The starting design was an 82-residue minibinder that laid two helices against the bacterial ATP-dependent Clp protease adaptor protein ClpS. Every structure and binding outcome described here was computed, not measured.

Target sequence: MGIGFEVEVEKDVQTYIPAKVVVYNDDWHTFEEVIYQIMKAIKCDLETAQNLTWEIHTKGKAVVYEGDFEEALKVANILEEIDLSVEIIL

Starting binder sequence: SGRKLRRSLLRMNTIRRLIPRAEAGPSAASLQTIVSLMRIVIAQLEALAAEEDEPEDSEGFDPAEAYRFIDEIRAFIARALQ

In silico complex, binder last:
Amino acid sequence: MGIGFEVEVEKDVQTYIPAKVVVYNDDWHTFEEVIYQIMKAIKCDLETAQNLTWEIHTKGKAVVYEGDFEEALKVANILEEIDLSVEIIL
Amino acid sequence: SGRKLRRSLLRMNTIRRLIPRAEAGPSAASLQTIVSLMRIVIAQLEALAAEEDEPEDSEGFDPAEAYRFIDEIRAFIARALQ
């Protein structure tokens, strides 16, 4: 009749909303500043951060993170610590 | 310059992207998730509006406009949950 304790798993699935964090190019930050902040925000290696930083510079913006919305908020907050221009896209 | 304005626009634009999701007739659980996200971003916007900053950081930023936006979104949330 009852399946009481199995329901908790489905609630966790329903809380995820996918999001992207976008960083826009600016004229105020050095490449080194952007690279280090990206590594801090998304915990990636140097090569990944360098490639993203180059993309931001050459294309005007890059998606630096794709994942759960709550984690995307944390990533965006870290990027904003040095006043990078950030957007969250759903 | 315009740091506070840029940061407030990020929050306002994020909320504006959530509104169509809430209006699309989602499940009750999905609606609660969307509303919870709106509340998190509103709290960030409210904290931003309350900060005391140097004049150049506040260039272009109008705290009254931010608070009106917050009030409008809170009213939207109340309607969406009815």

The binder's first helix paired arginines with the target's acidic Glu80, Asp83 and Glu87, and set Thr14 and Leu18 against target Phe69 and Leu90. Its second helix covered the target's hydrophobic Ile17, Phe69 and Leu73. Each trial edited the best design so far, called the parent.

Trial 1 made R11Q in the first helix, where the arginine had hydrogen-bonded to target Asn77 and formed a salt bridge with Glu80. The variant's predicted interaction lost strength against the parent. No reliable placement emerged; glutamine may have given up the charge pair without supplying enough packing in exchange.

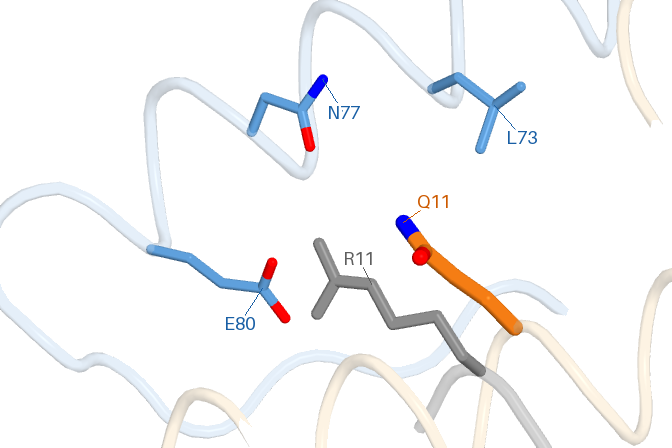
R11Q is shown near target Leu73, Asn77 and Glu80, with the old side chain gray, the new one orange and target residues blue. Throughout, dashed lines are the polar contacts of just the one model drawn; only those that persist from model to model count as bonds in the text.

Trial 2, R3L/R17N, replaced first-helix arginines paired with target Asp83 and Glu87, respectively. Owing to these edits, the modelled complex weakened. Its arrangement was uncertain, and although lost charge attraction was a plausible cause, neither edit could be singled out.

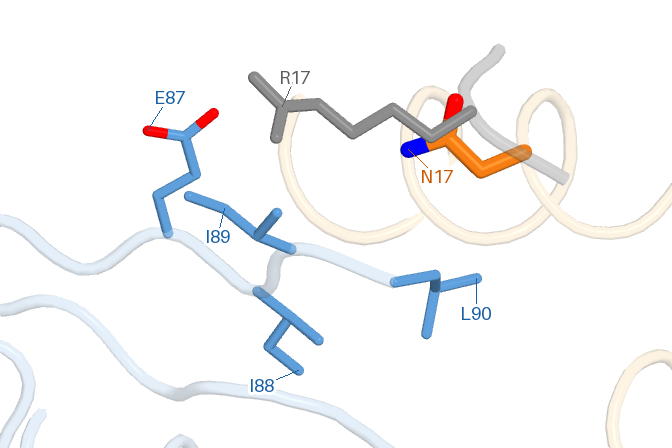
R17N is shown beside target Glu87, Ile88, Ile89 and Leu90.

Trial 3, R11Y, returned to the arginine that touched target Asn77 and Glu80. After this edit, the binder was predicted to bind far more tightly. Tyrosine kept a hydrogen bond to Asn77 and added packing against target Leu73, while binder Ile40 and Gln44 gained contact with target Glu70 and Leu73. A ring with a polar tip probably suited this partly hydrophobic surface better than a flexible, charged chain. R11Y was carried forward.

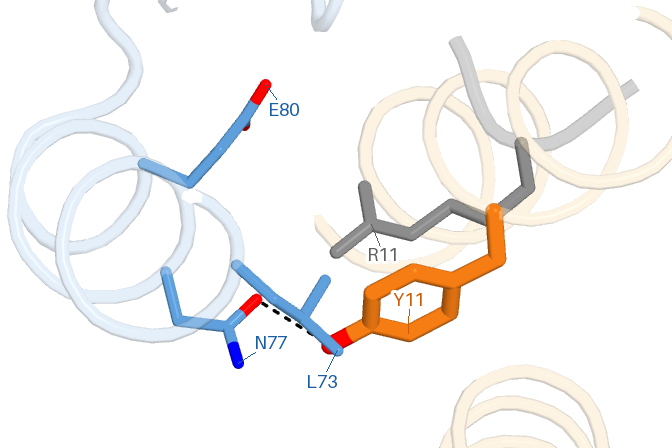
R11Y is shown beside target Leu73, Asn77 and Glu80.

Trial 4 combined R17K/L37V. Binder Arg17 had paired with target Glu87, hydrogen-bonded to the Ile88 backbone and touched Leu90; Leu37, on the second helix, had rested on target Ile17 and Phe69. The computed interaction kept roughly the strength of the parent, which stayed in place. Lysine preserved the salt bridge and backbone bond, and valine kept leucine's partners while reaching target Leu90, consistent with conservative replacements.

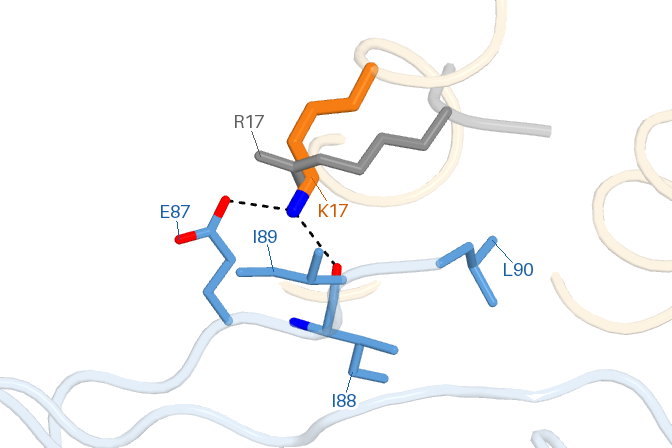
R17K is shown with target Glu87 through Leu90.

Trial 5, R17Y/I34W, changed the same arginine and a second-helix isoleucine that only grazed target Ile17. With both edits, the predicted complex weakened. Tyrosine hydrogen-bonded to target Glu87 and lay against Ile89 and Leu90, and tryptophan leaned on target Ile17. The added packing may not have repaid the lost salt bridge and bond to the target's Ile88 backbone.

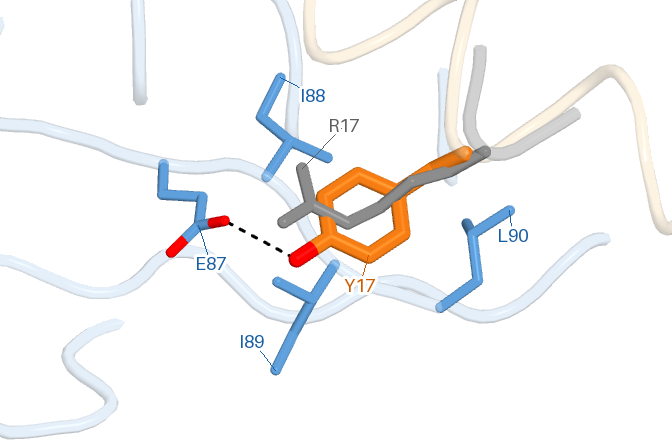
R17Y is shown with target Glu87 through Leu90.

Trial 6 made Q44R on the second helix, where glutamine had touched target Leu73 and hydrogen-bonded to Asn77. Afterward, the binder was expected to bind far more loosely. Arginine kept the packing but lost the hydrogen bond, suggesting that the shorter, neutral amide was a better match for the target's asparagine.

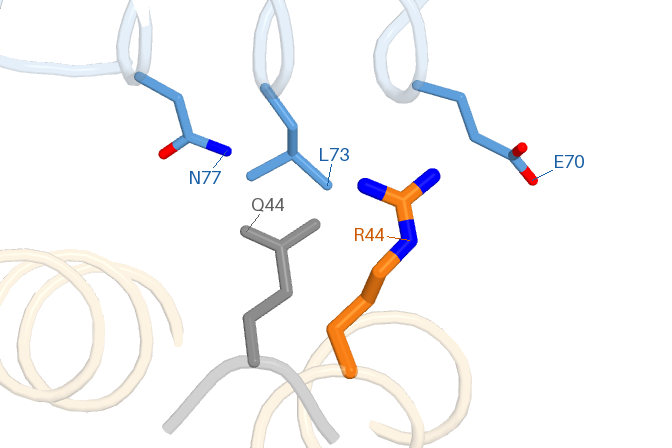
Q44R is shown near target Glu70, Leu73 and Asn77.

Trial 7, L10E/T33F, replaced a first-helix leucine nestled among target Glu80, Glu87 and Ile88, and a second-helix threonine touching target Thr15 and Ile17. The variant's modelled interaction lost much of the parent's strength. The binder could not be placed with confidence. Repulsion between the new glutamate and its acidic neighbours was plausible, though the bulky phenylalanine may have contributed.

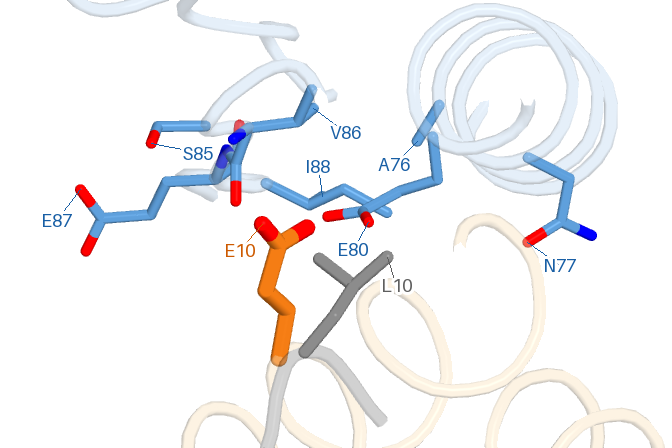
L10E is overlaid on the parent's pose near target Glu80, Glu87 and Ile88.

Trial 8, A29L, enlarged a second-helix alanine that had no consistent contact with the target. Owing to the edit, the computed complex weakened. Leucine found no lasting partner either, and the local contacts did not explain the result.

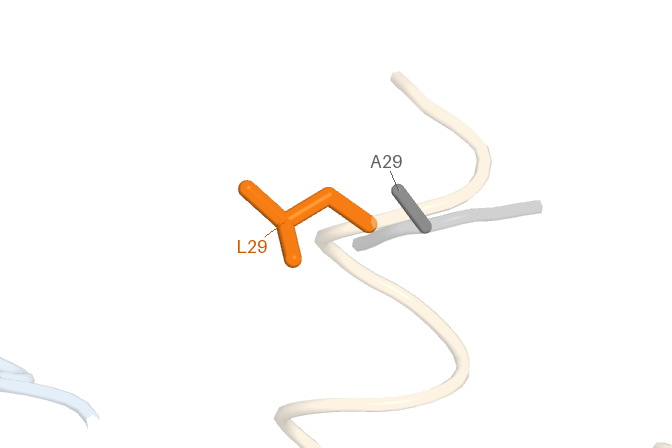
A29L is shown with the parent overlaid on the new pose and no target residue near enough to draw.

Trial 9 made T14L, where the first helix met target Phe69 and Ile88. After the edit, predicted binding was far looser. No dependable bound structure emerged. Leucine ordinarily suits such hydrophobic partners, so the likely problem was too little room.

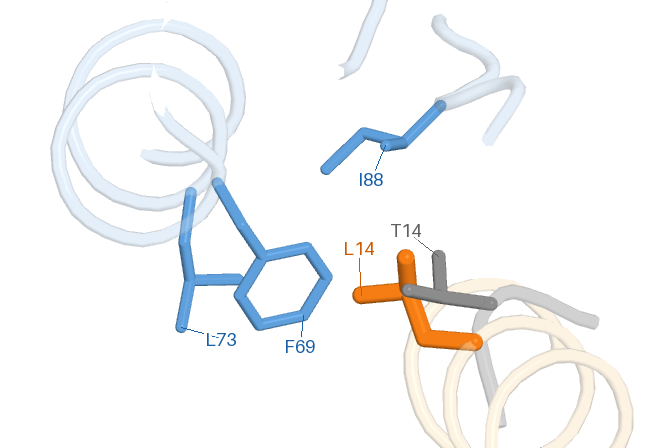
T14L is shown near target Phe69, Leu73 and Ile88.

Trial 10, L10Y, put an aromatic ring in place of the leucine touching target Glu80, Glu87 and Ile88. The predicted interaction fell far below the parent's in strength. The binder's position was unresolved, perhaps because the rigid ring did not fit the leucine's space.

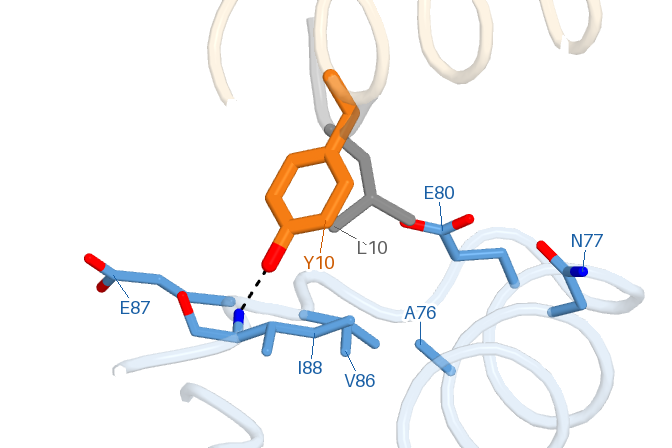
L10Y is shown near target Glu80, Glu87 and Ile88.

Trial 11 combined R6M/L37F. Arg6, on the first helix, had lain against target Glu80 and formed a salt bridge with Asp83, while binder Leu37 had covered target Ile17 and Phe69. Owing to the pair, the modelled complex weakened greatly. It had no trustworthy arrangement; the missing charge, crowding by phenylalanine, or both could have been responsible.

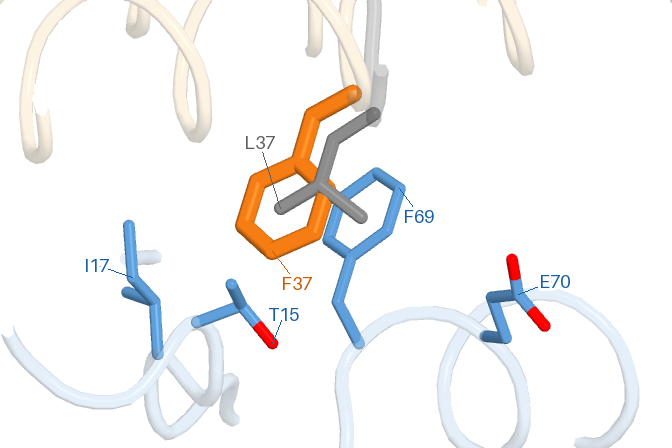
L37F is shown near target Thr15, Ile17, Phe69 and Glu70.

Trial 12, L10K/I40Y, changed the leucine beside target Glu80, Glu87 and Ile88, and a second-helix isoleucine resting on target Glu70. After these edits, the binder was expected to hold far more loosely. Its placement was doubtful. Despite the nearby acids, lysine may have been a poor substitute for hydrophobic packing, but its effect could not be separated from the tyrosine's.

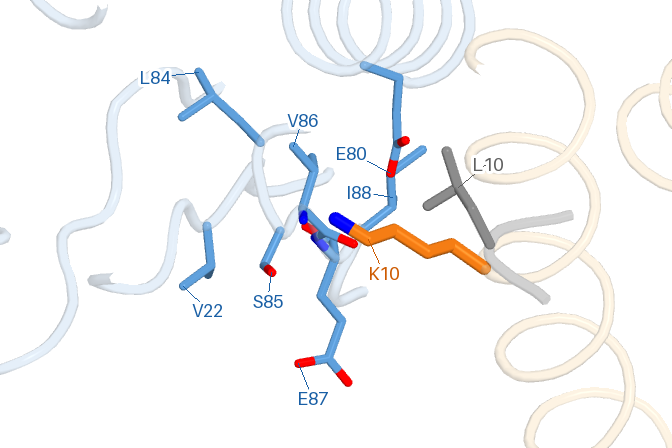
L10K is overlaid on the parent's pose near target Glu80, Val86, Glu87 and Ile88.

Trial 13, R17E, reversed the charge of the arginine that engaged target Glu87, Ile88 and Leu90. The computed interaction lost a great deal of strength against the parent. Glutamate touched target Leu90 and hydrogen-bonded to its backbone, but sat close to Glu87, probably turning attraction into repulsion.

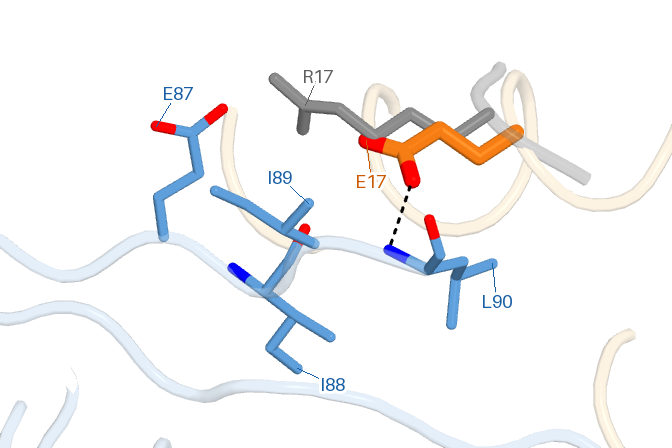
R17E is shown with target Glu87 through Leu90.

Trial 14, R17Q/S30R, changed that same arginine and a second-helix serine that only brushed target Gln14. Owing to these edits, the predicted complex strengthened greatly. Glutamine gave up the salt bridge but hydrogen-bonded to the target backbone at Ile88 and Leu90. The new arginine lay along target Gln14 and bonded to the Val13 backbone. Backbone bonding at either site may have supplied the gain, and both edits were carried forward.

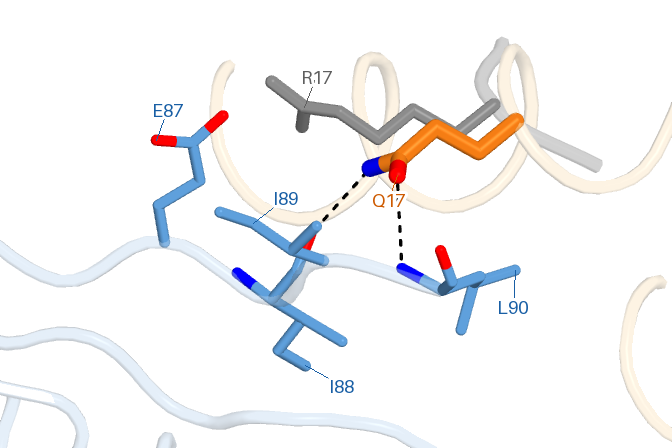
R17Q is shown with target Glu87 through Leu90.

Trial 15 made L37H, at a leucine that by then touched target Ile17, Phe69 and Glu70. After the edit, the binder was predicted to bind more tightly. Histidine stayed against Ile17 and Phe69, while binder Tyr11 and Arg30 gained packing with target Asn77 and Thr15. Its compact, polar ring may have suited a hydrophobic patch bordered by an acid. L37H joined the parent.

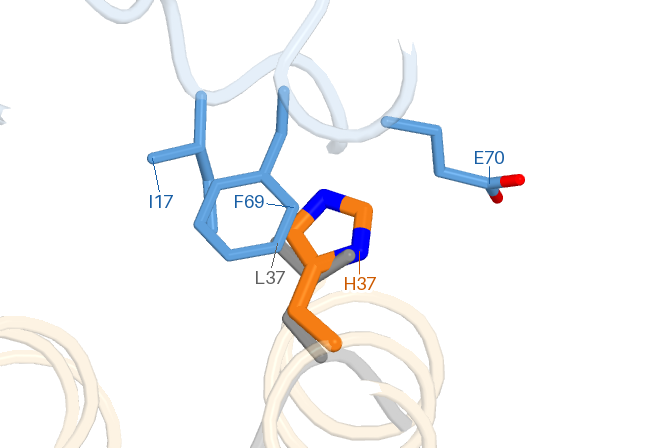
L37H is shown near target Ile17, Phe69 and Glu70.

Trial 16 applied L10Y to this parent, whose leucine rested on target Glu87 and Ile88. The variant's modelled interaction was far weaker than the parent's. Tyrosine hydrogen-bonded to target Ala76 and Asn77 and touched Glu80 and Ile88, but binder Leu18 and Arg30 lost their packing with target Phe69 and Thr15. Accommodating the ring apparently disturbed the fit elsewhere.

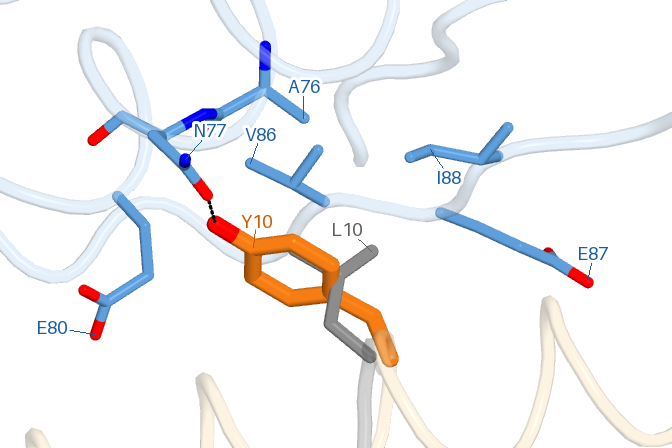
L10Y is shown near target Ala76, Asn77, Glu80 and Ile88.

Trial 17, L10M, replaced the same leucine beside target Glu87 and Ile88. With this edit, the computed complex held about as well as before, and the parent was retained. Methionine instead touched target Ala76, Glu80 and Val86, suggesting that a flexible hydrophobic chain of similar size could find equivalent packing.

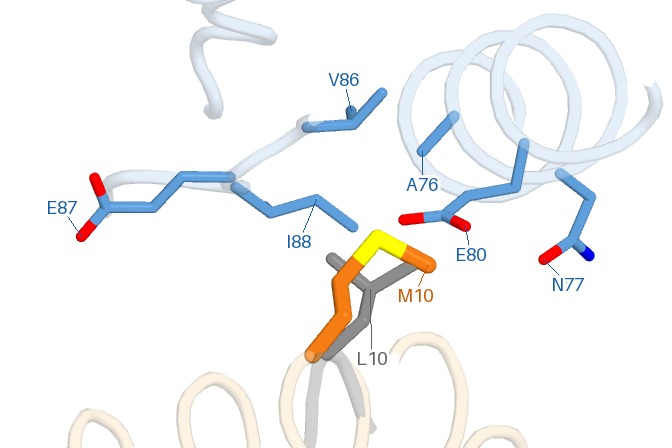
L10M is shown near target Ala76, Glu80 and Val86.

Trial 18 made L10E alone, again replacing the leucine against target Glu87 and Ile88. Afterward, the binder was expected to bind far more loosely. No convincing bound arrangement appeared. Glutamate was sufficient for the loss here, probably because it exchanged hydrophobic contact for negative charge between target Glu80 and Glu87.

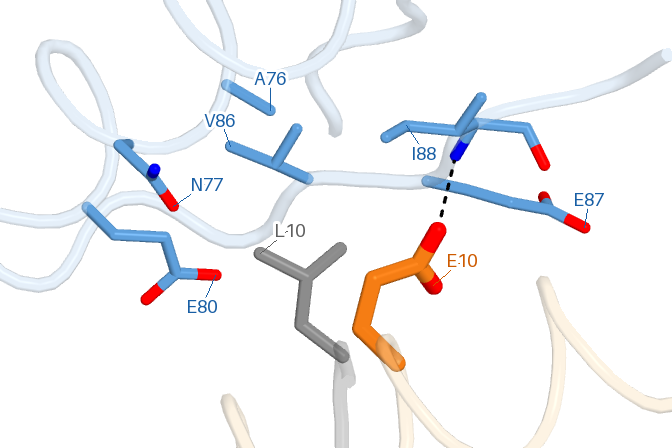
L10E is shown near target Glu80, Glu87 and Ile88.

The best design overall carried R11Y/R17Q/S30R/L37H. It was predicted to bind far better than the start, with a confidently modelled interface.

Final binder sequence: SGRKLRRSLLYMNTIRQLIPRAEAGPSAARLQTIVSHMRIVIAQLEALAAEEDEPEDSEGFDPAEAYRFIDEIRAFIARALQ

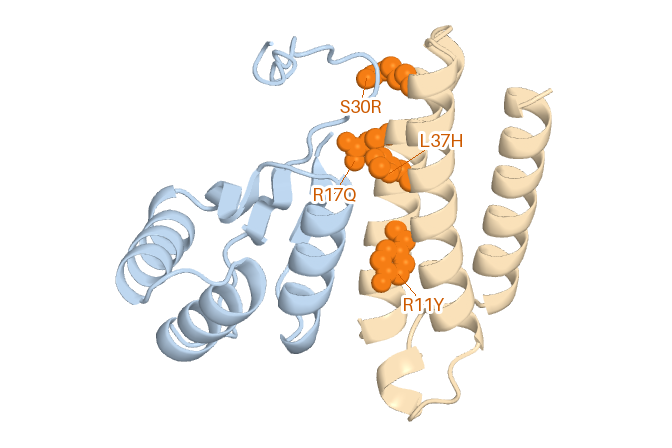
The whole final complex is shown with the target pale blue, the binder pale orange and the side chains that differ from the start as orange spheres.

On the binder's first helix, the predictions favored leucine or methionine at position 10, tyrosine at 11 against target Leu73 and Asn77, and the small threonine at 14 against target Phe69. On the second, they favored histidine at 37 over target Ile17 and Phe69, and glutamine at 44 to bond with target Asn77. Binder Gln17 and Arg30, both reaching target backbone, were favored as a pair. Binder Arg6 supplied salt bridges to target Glu80 and Asp83, while binder Leu18 and Arg21 covered target Leu90. The predictions argued against acids at binder positions 10 and 17, against the extra bulk of tyrosine at 10, leucine at 14 or arginine at 44, and against glutamine at 11 or leucine at 29.